An arginine on a loop of the target, an actinomycete sensor histidine kinase, marked out the binding site, with a second arginine beside it and a hydrophobic patch nearby. The binder was a helical miniprotein of 73 residues. All structures were computed, and every effect on binding was judged from a predicted interface rather than measured.

Target sequence: MVLTKPEPAQVGAQWYRERMLWNTAVAGGSIVLSLGGGLVAFETTASLLLRARKVMEDSGIEMPPTVLDRRGRTAVVLAESDGAVLGQCQMPGGVRYLMAPSTVELPVVHVAAAAQDRSWVRCPKADDRRLPSASSVLAALIAVVPPGLRPARPVTAAARTRTLIG

Starting binder sequence: MSEEEKAEKRLDELLEEQEKVLEEGKKDPKKAEKEAKKILKEAEKIVKKFPEFDGMYIKMTFMLLMFLKESNN

Predicted structure:
């Protein structure tokens, strides 16, 4: 018999470390992912990301791991840094770019979505060794934002991406 | 309990039901899709009356779309 049962957040954090090799820890009963080592994220509205999903799908880009809060208002989508999306790049309205040393709160694994504030709508898979590039996720978000919320200089991010990739 | 609180509680129940339907439905995705769409129709009626919860309907829609993607490829 195990003398004490591990806390669900501790089990969950270890699951992410072992399965995904993510830098996770428990803070205040929550699982906290430390961004870095090429791992970045975008925070946006769930409705905007749902529309961007369509753009990514039509382009042959698999939807990255994605967390929504309980109310379905805020979405966090993970991506791989490719050097073209910089911390000082202008984001479209309603989109925040997250990178080291920022953190992202993750769902506790094996806890129902209704029983916690955040849940996966696209669960990380064991084979998510490569995530879509930050540039491709950002391009999809730009494609679906209303024209008045788009960055004033759309050429800078996209042009730099083409230069860096090829 | 206020009508708003009753609506939110019902949406939480529908979210839980949808999660269960989709998890159990991996072996019969067409049946699961049909059941999840019924759940979504009820959620849609609720958020039409209480638009402040529209995000919960969006989340449930997102869950179904991801399930269908996984089941079809």
């Amino acid at each position: 018999m195990v003398l004490t049962k591990p806390e669900p957040a501790q089990v969950g954090a270890q699951w992410y470390r072992e399965r995904m090799l993510w830098n996770t820890a428990v803070a205040g009963g929550s699982i906290v992912l430390s961004l870095g080592g090429g791992l970045v994220a975008f925070e946006t509205t769930a409705s905007l990301l749902l529309r961007a999903r369509k753009v990514m799908e039509d382009s042959g880009i698999e939807m990255p791991p994605t967390v929504l809060d309980r109310r379905g208002r805020t979405a966090v989508v993970l991506a791989e840094s490719d050097g073209a999306v910089l911390g000082q790049c202008q984001m479209p309205g309603g989109v925040r770019y997250l990178m080291a040393p920022s953190t992202v709160e993750l769902p506790v694994v094996h806890v129902a979505a209704a029983a916690q504030d955040r849940s996966w709508v696209r669960c990380p898979k064991a084979d998510d060794r490569r995530l879509p590039s930050a540039s491709s996720v950002l391009a999809a978000l730009i494609a679906v934002v209303p024209p008045g919320l788009r960055p004033a200089r759309p050429v800078t991010a996209a042009a730099r991406t083409r230069t860096l990739i090829g | 309990m206020s009508e708003e609180e009753k609506a939110e509680k019902r949406l939480d129940e529908l979210l839980e039901e949808q999660e269960k339907v989709l998890e159990e439905g991996k072996k019969d995705p067409k049946k699961a899709e049909k059941e999840a769409k019924k759940i979504l129709k009820e959620a849609e009626k609720i958020v039409k009356k209480f638009p402040e919860f529209d995000g919960m309907y969006i989340k449930m829609t997102f869950m179904l779309l991801m399930f269908l993607k996984e089941s079809n490829n």

At the start, the binder's first helix faced target Arg70, Arg71 and Ala112 to Ala114, while its third helix covered the patch around target Leu49, Leu50 and Val121. Each design was made from, and compared with, the best so far, called the reference.

## Design 1: positions 15 and 62

Leu15→Phe + Phe62→Ile ranked better than the start and became the reference. Binder Phe15 lay against target Ala113 and Ala114, as leucine had. The smaller Ile62 kept target Leu49, Leu50 and Val121 but gave up Met63 and Leu68. Binder Glu16 and Glu19 gained contacts with target Ala114, and Ile58 with Leu50, suggesting that both helices settled more closely.

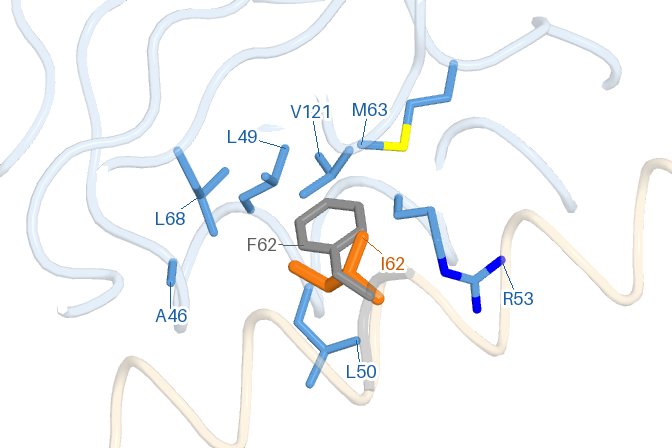
Phe62→Ile near target Leu49, Leu50 and Val121, with the old side chain gray, the new one orange and target residues blue. Dashes in these pictures mark polar contacts in a single prediction; the discussion ignores those that don't recur across predictions.

## Design 2: positions 52 and 62

Glu52→Pro + Ile62→Leu was expected to hurt binding badly. In the binder's loop, Pro52 added a backbone hydrogen bond to target Arg73, where glutamate had no steady partner, and Leu62 kept isoleucine's neighbours. However, binder Met56 stopped packing on target Arg71, and Lys59 lost Val121 and its hydrogen bond to Leu68. Either substitution may have nudged the third helix.

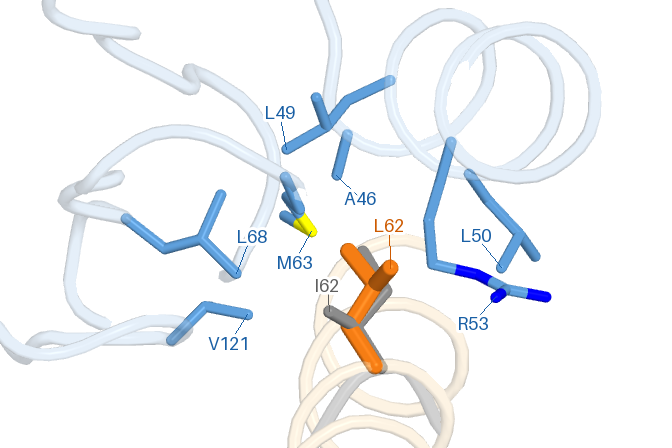
Ile62→Leu beside target Leu49, Leu50 and Val121.

## Design 3: positions 52 and 62

With Glu52→Arg + Ile62→Asn, the modelled interaction became far weaker. The binder adopted another pose, in which Arg52 only grazed target Ser47 and Asn62 brushed Trp120. A polar amide probably suited the hydrophobic patch poorly, and the arginine brought positive charge to an already basic site.

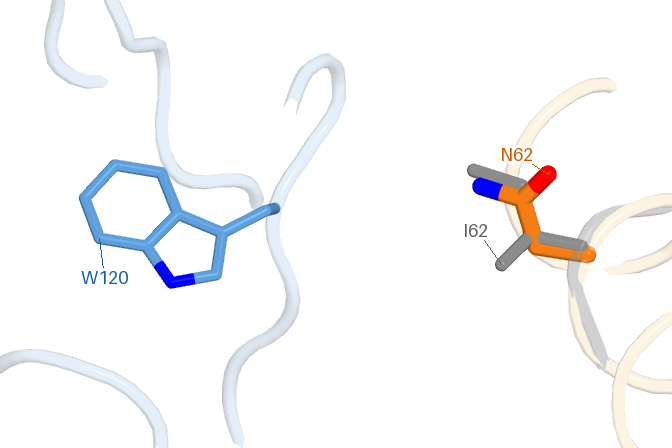
Ile62→Asn near target Trp120, with the old binder laid onto the new pose.

## Design 4: positions 12 and 19

Asp12→Ala + Glu19→Leu ranked far worse, and no reliable binding pose emerged. Binder Asp12 had formed a salt bridge with target Arg70, and Glu19 had hydrogen bonded to the backbone of Ala113 and Ala114. Neither nonpolar replacement could supply such bonds.

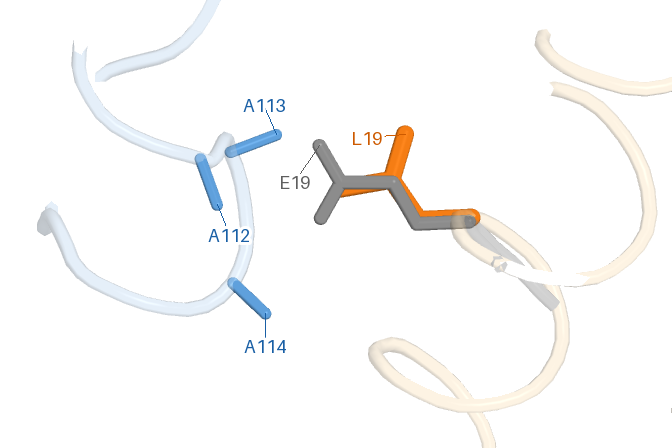
Glu19→Leu laid onto the earlier pose, beside target Ala112, Ala113 and Ala114.

## Design 5: positions 8 and 19

The predicted interaction weakened with Glu8→Asp + Glu19→Asp. Binder Asp8 preserved the salt bridge to target Arg71, but Asp19, one methylene shorter than glutamate, scarcely reached Ala112 to Ala114 and lost the backbone hydrogen bonds. Binder Met56 also stopped packing on Arg71. Both charges were retained, so reach seemed to matter.

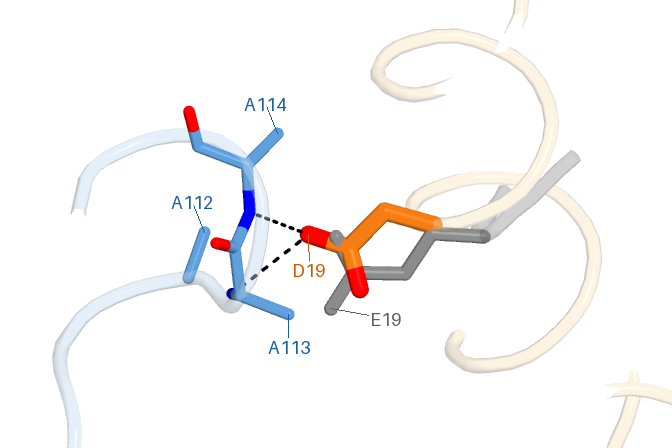
Glu19→Asp next to target Ala112, Ala113 and Ala114.

## Design 6: positions 8 and 55

Glu8→Tyr + Gly55→Ser was expected to hurt greatly. The binder could not be placed with confidence. Tyrosine removed the charge that had paired with target Arg71, while serine added a side chain where glycine had lightly met Arg71 and Gly72, possibly crowding that loop.

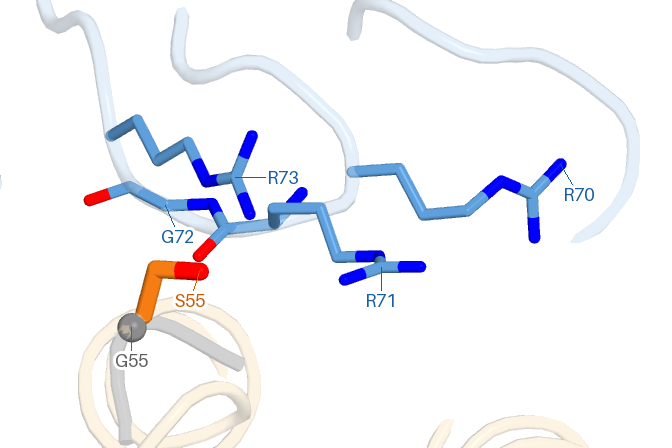
Gly55→Ser laid onto the earlier pose, by target Arg71 and Gly72.

## Design 7: positions 55 and 62

Gly55→Ile + Ile62→Val fell far below the reference in rank. Its pose was uncertain, but isoleucine may have been too bulky beside target Arg71 and Gly72, and valine offered less surface than Ile62 to Leu49, Leu50 and Val121.

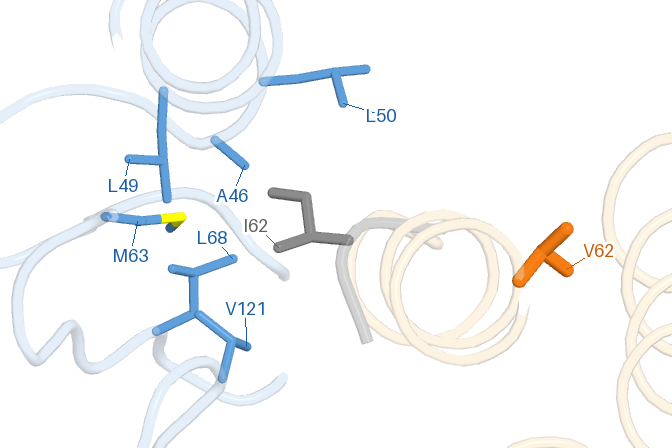
Ile62→Val laid onto the earlier pose, among target Leu49, Leu50 and Val121.

## Design 8: positions 53 and 59

Phe53→Tyr + Lys59→Ala left the modelled interaction much weaker, with no dependable pose. Binder Lys59 had packed against target Leu68 and Val121 while hydrogen bonding to Ser119 and the backbone of Leu68 and Asp69. Alanine lacked both the length and the amine for this. Tyr53 also added a hydroxyl to the ring that had rested on target Arg71.

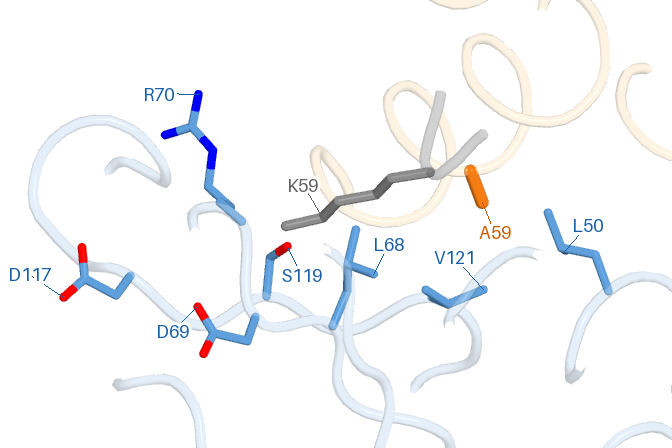
Lys59→Ala near target Leu68, Asp69, Ser119 and Val121.

## Design 9: positions 15 and 53

Phe15→Leu + Phe53→Leu ranked about level with the reference, which was kept. Binder Leu15 still covered target Ala113 and Ala114, although Glu19 lost its hydrogen bond to Ala114 and Leu53 no longer held Arg71. Neither aromatic ring appeared essential, which hinted that the gain in design 1 owed more to Ile62.

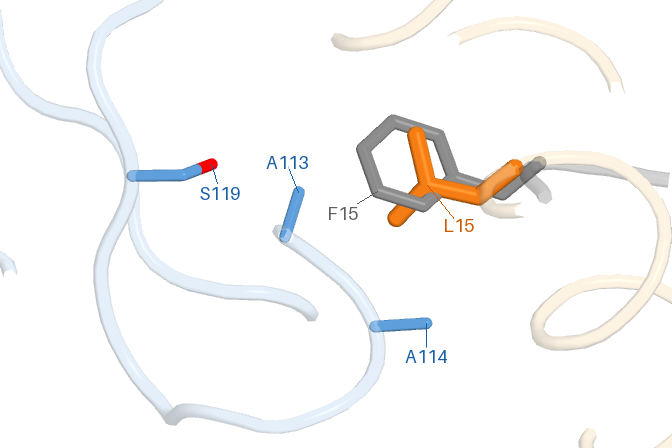
Phe15→Leu against target Ala113 and Ala114.

## Design 10: positions 52 and 65

A large loss in predicted binding followed Glu52→Leu + Leu65→Met. No trustworthy pose was found. Binder Glu52 had lacked a steady partner, and methionine was a mild change from Leu65, which had leaned on target Arg53. The contacts did not explain the result.

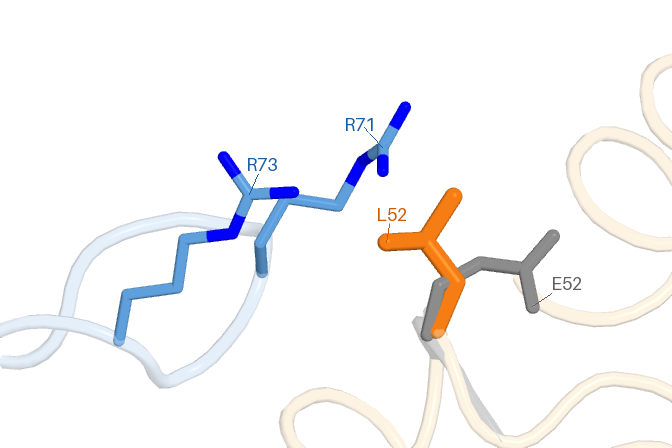
Glu52→Leu laid onto the earlier pose, near target Arg71 and Arg73.

## Design 11: positions 12 and 53

Asp12→Leu + Phe53→Trp ranked much worse, and the binder's placement was unresolved. Leucine could not maintain the salt bridge to target Arg70, and tryptophan enlarged the ring next to Arg71. Either could have been responsible.

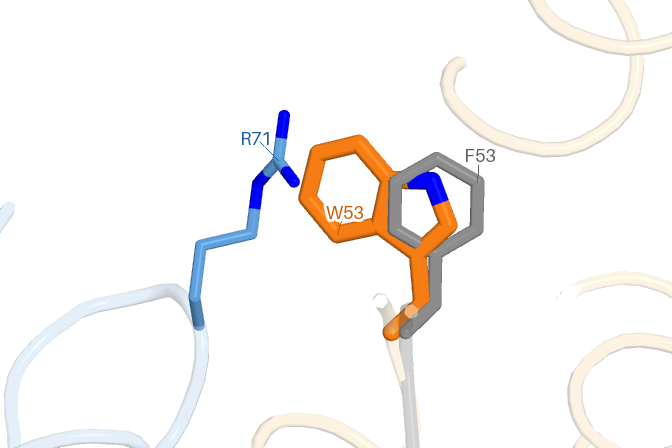
Phe53→Trp laid onto the earlier pose, beside target Arg71.

## Design 12: positions 15 and 53

The modelled interaction weakened sharply with Phe15→Val + Phe53→Trp. Binder Val15 lost steady contact with target Ala113 and Ala114, while Trp53 spread over Arg70 as well as Arg71. The first helix appeared to shift: Glu8 switched from Arg71 to Arg70, Asp12 replaced Glu16 against Ala114, and Glu19 left Ala112. Valine may have been too short, or tryptophan too large.

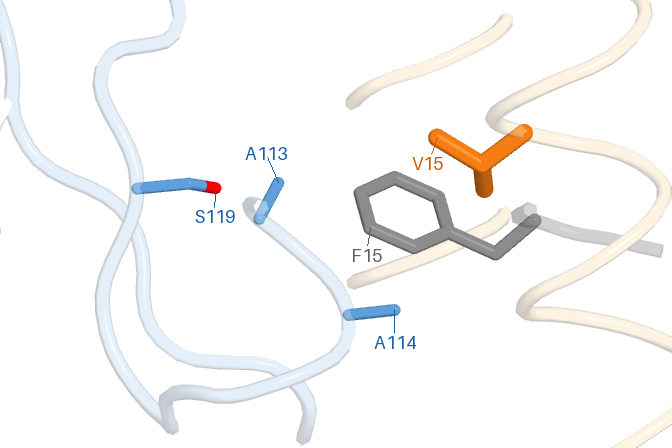
Phe15→Val opposite target Ala113 and Ala114.

## Design 13: positions 61 and 63

Thr61→Val + Met63→Val was expected to help, and this design became the reference. Binder Val61 just reached target Leu50, where threonine had made no steady contact, and Val63 packed on target Val121 as methionine had. Binder Glu8 now paired with both Arg70 and Arg71. Compact nonpolar side chains may have seated the third helix better, though neither substitution was tested alone.

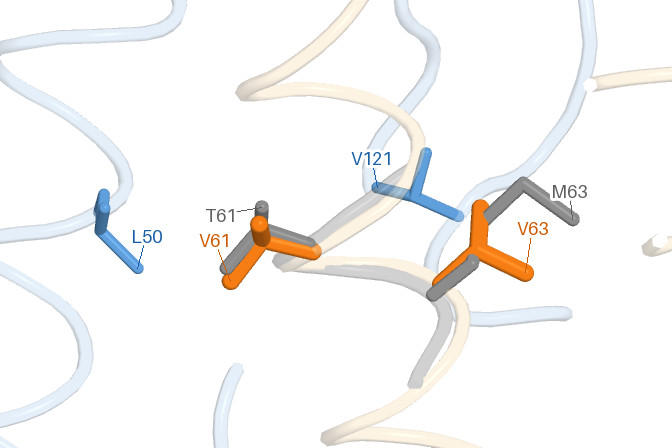
Thr61→Val + Met63→Val near target Leu50 and Val121.

## Design 14: positions 15 and 58

Phe15→Ser + Ile58→Asn ranked far worse than the new reference and gave no convincing pose. Binder Phe15 had covered target Ala113 and Ala114, and Ile58 had covered Ala46, Ser47 and Leu50. Polar replacements probably gave up hydrophobic packing on both helices at once.

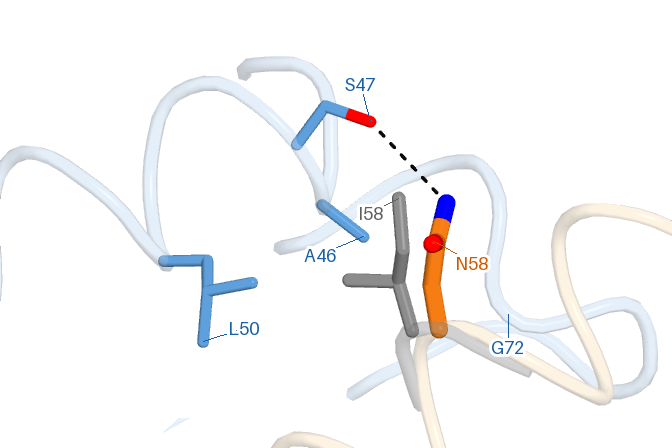
Ile58→Asn laid onto the earlier pose, by target Ala46, Ser47 and Leu50.

## Design 15: positions 59 and 65

Lys59→Phe + Leu65→Tyr was predicted to hurt severely, and the pose was again in doubt. Phenylalanine offered nonpolar surface but, like alanine earlier, none of lysine's hydrogen bonds to target Leu68, Asp69 and Ser119. Tyrosine also added bulk where Leu65 had met target Arg53.

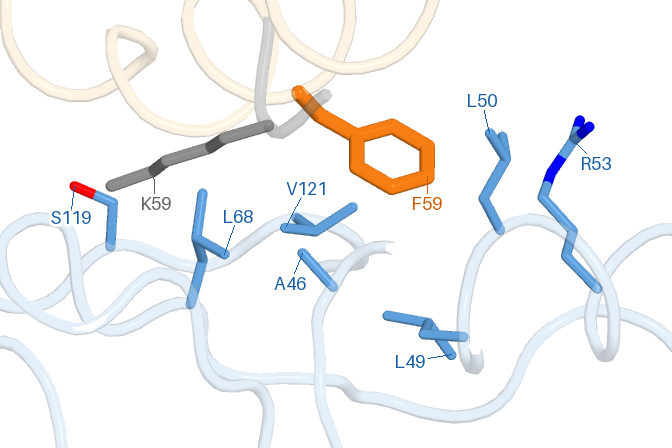
Lys59→Phe near target Leu68, Ser119 and Val121.

## Design 16: positions 12 and 55

With Asp12→Asn + Gly55→Arg, the computed interaction was far weaker and no clear pose emerged. Asparagine kept aspartate's shape but lost the charge that had paired with target Arg70. Arginine put bulk and positive charge where glycine had skirted target Ala46, Arg71 and Gly72.

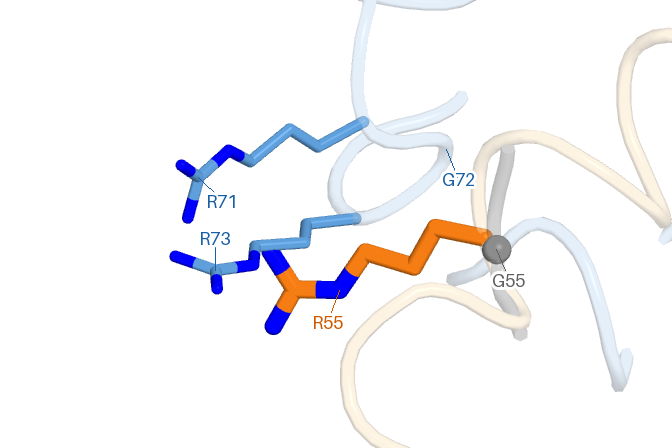
Gly55→Arg laid onto the earlier pose, beside target Arg71, Gly72 and Arg73.

## What the predictions favored

Design 13 was the best overall, carrying Leu15→Phe + Thr61→Val + Phe62→Ile + Met63→Val. It ranked far better than the start, and its interface was predicted with confidence.

Final binder sequence: MSEEEKAEKRLDELFEEQEKVLEEGKKDPKKAEKEAKKILKEAEKIVKKFPEFDGMYIKMVIVLLMFLKESNN

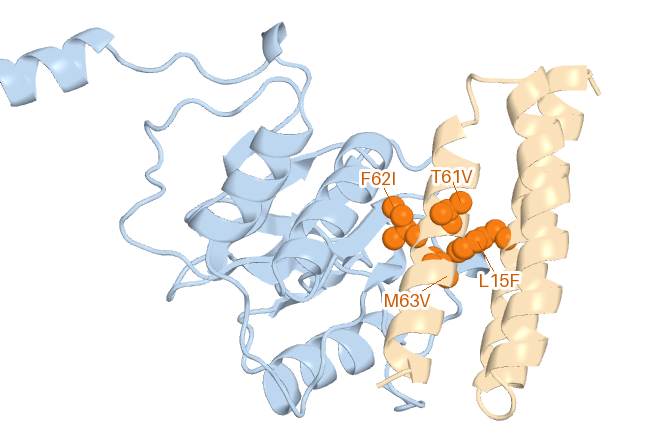
The final complex, with the target pale blue, the binder pale orange and side chains that differ from the start as orange spheres.

On the binder's first helix, the predictions favored acids at positions 8 and 12 for target Arg70 and Arg71, phenylalanine or leucine at 15 over Ala113 and Ala114, and a glutamate at 19 long enough to reach their backbone. On the third helix, they favored Ile58, Val61, Ile62 and Val63 along the hydrophobic patch, and Lys59 for its combined packing and hydrogen bonding. Binder Met56 paired backbones with target Arg71, and Leu65 and Met66 lay against Arg53.

Because substitutions came in pairs, the cautions remained inferences. The predictions disfavored losing the acids or Lys59, replacing Gly55 or Glu52, enlarging Phe53, shrinking position 15 below leucine, and placing polar side chains on the hydrophobic patch.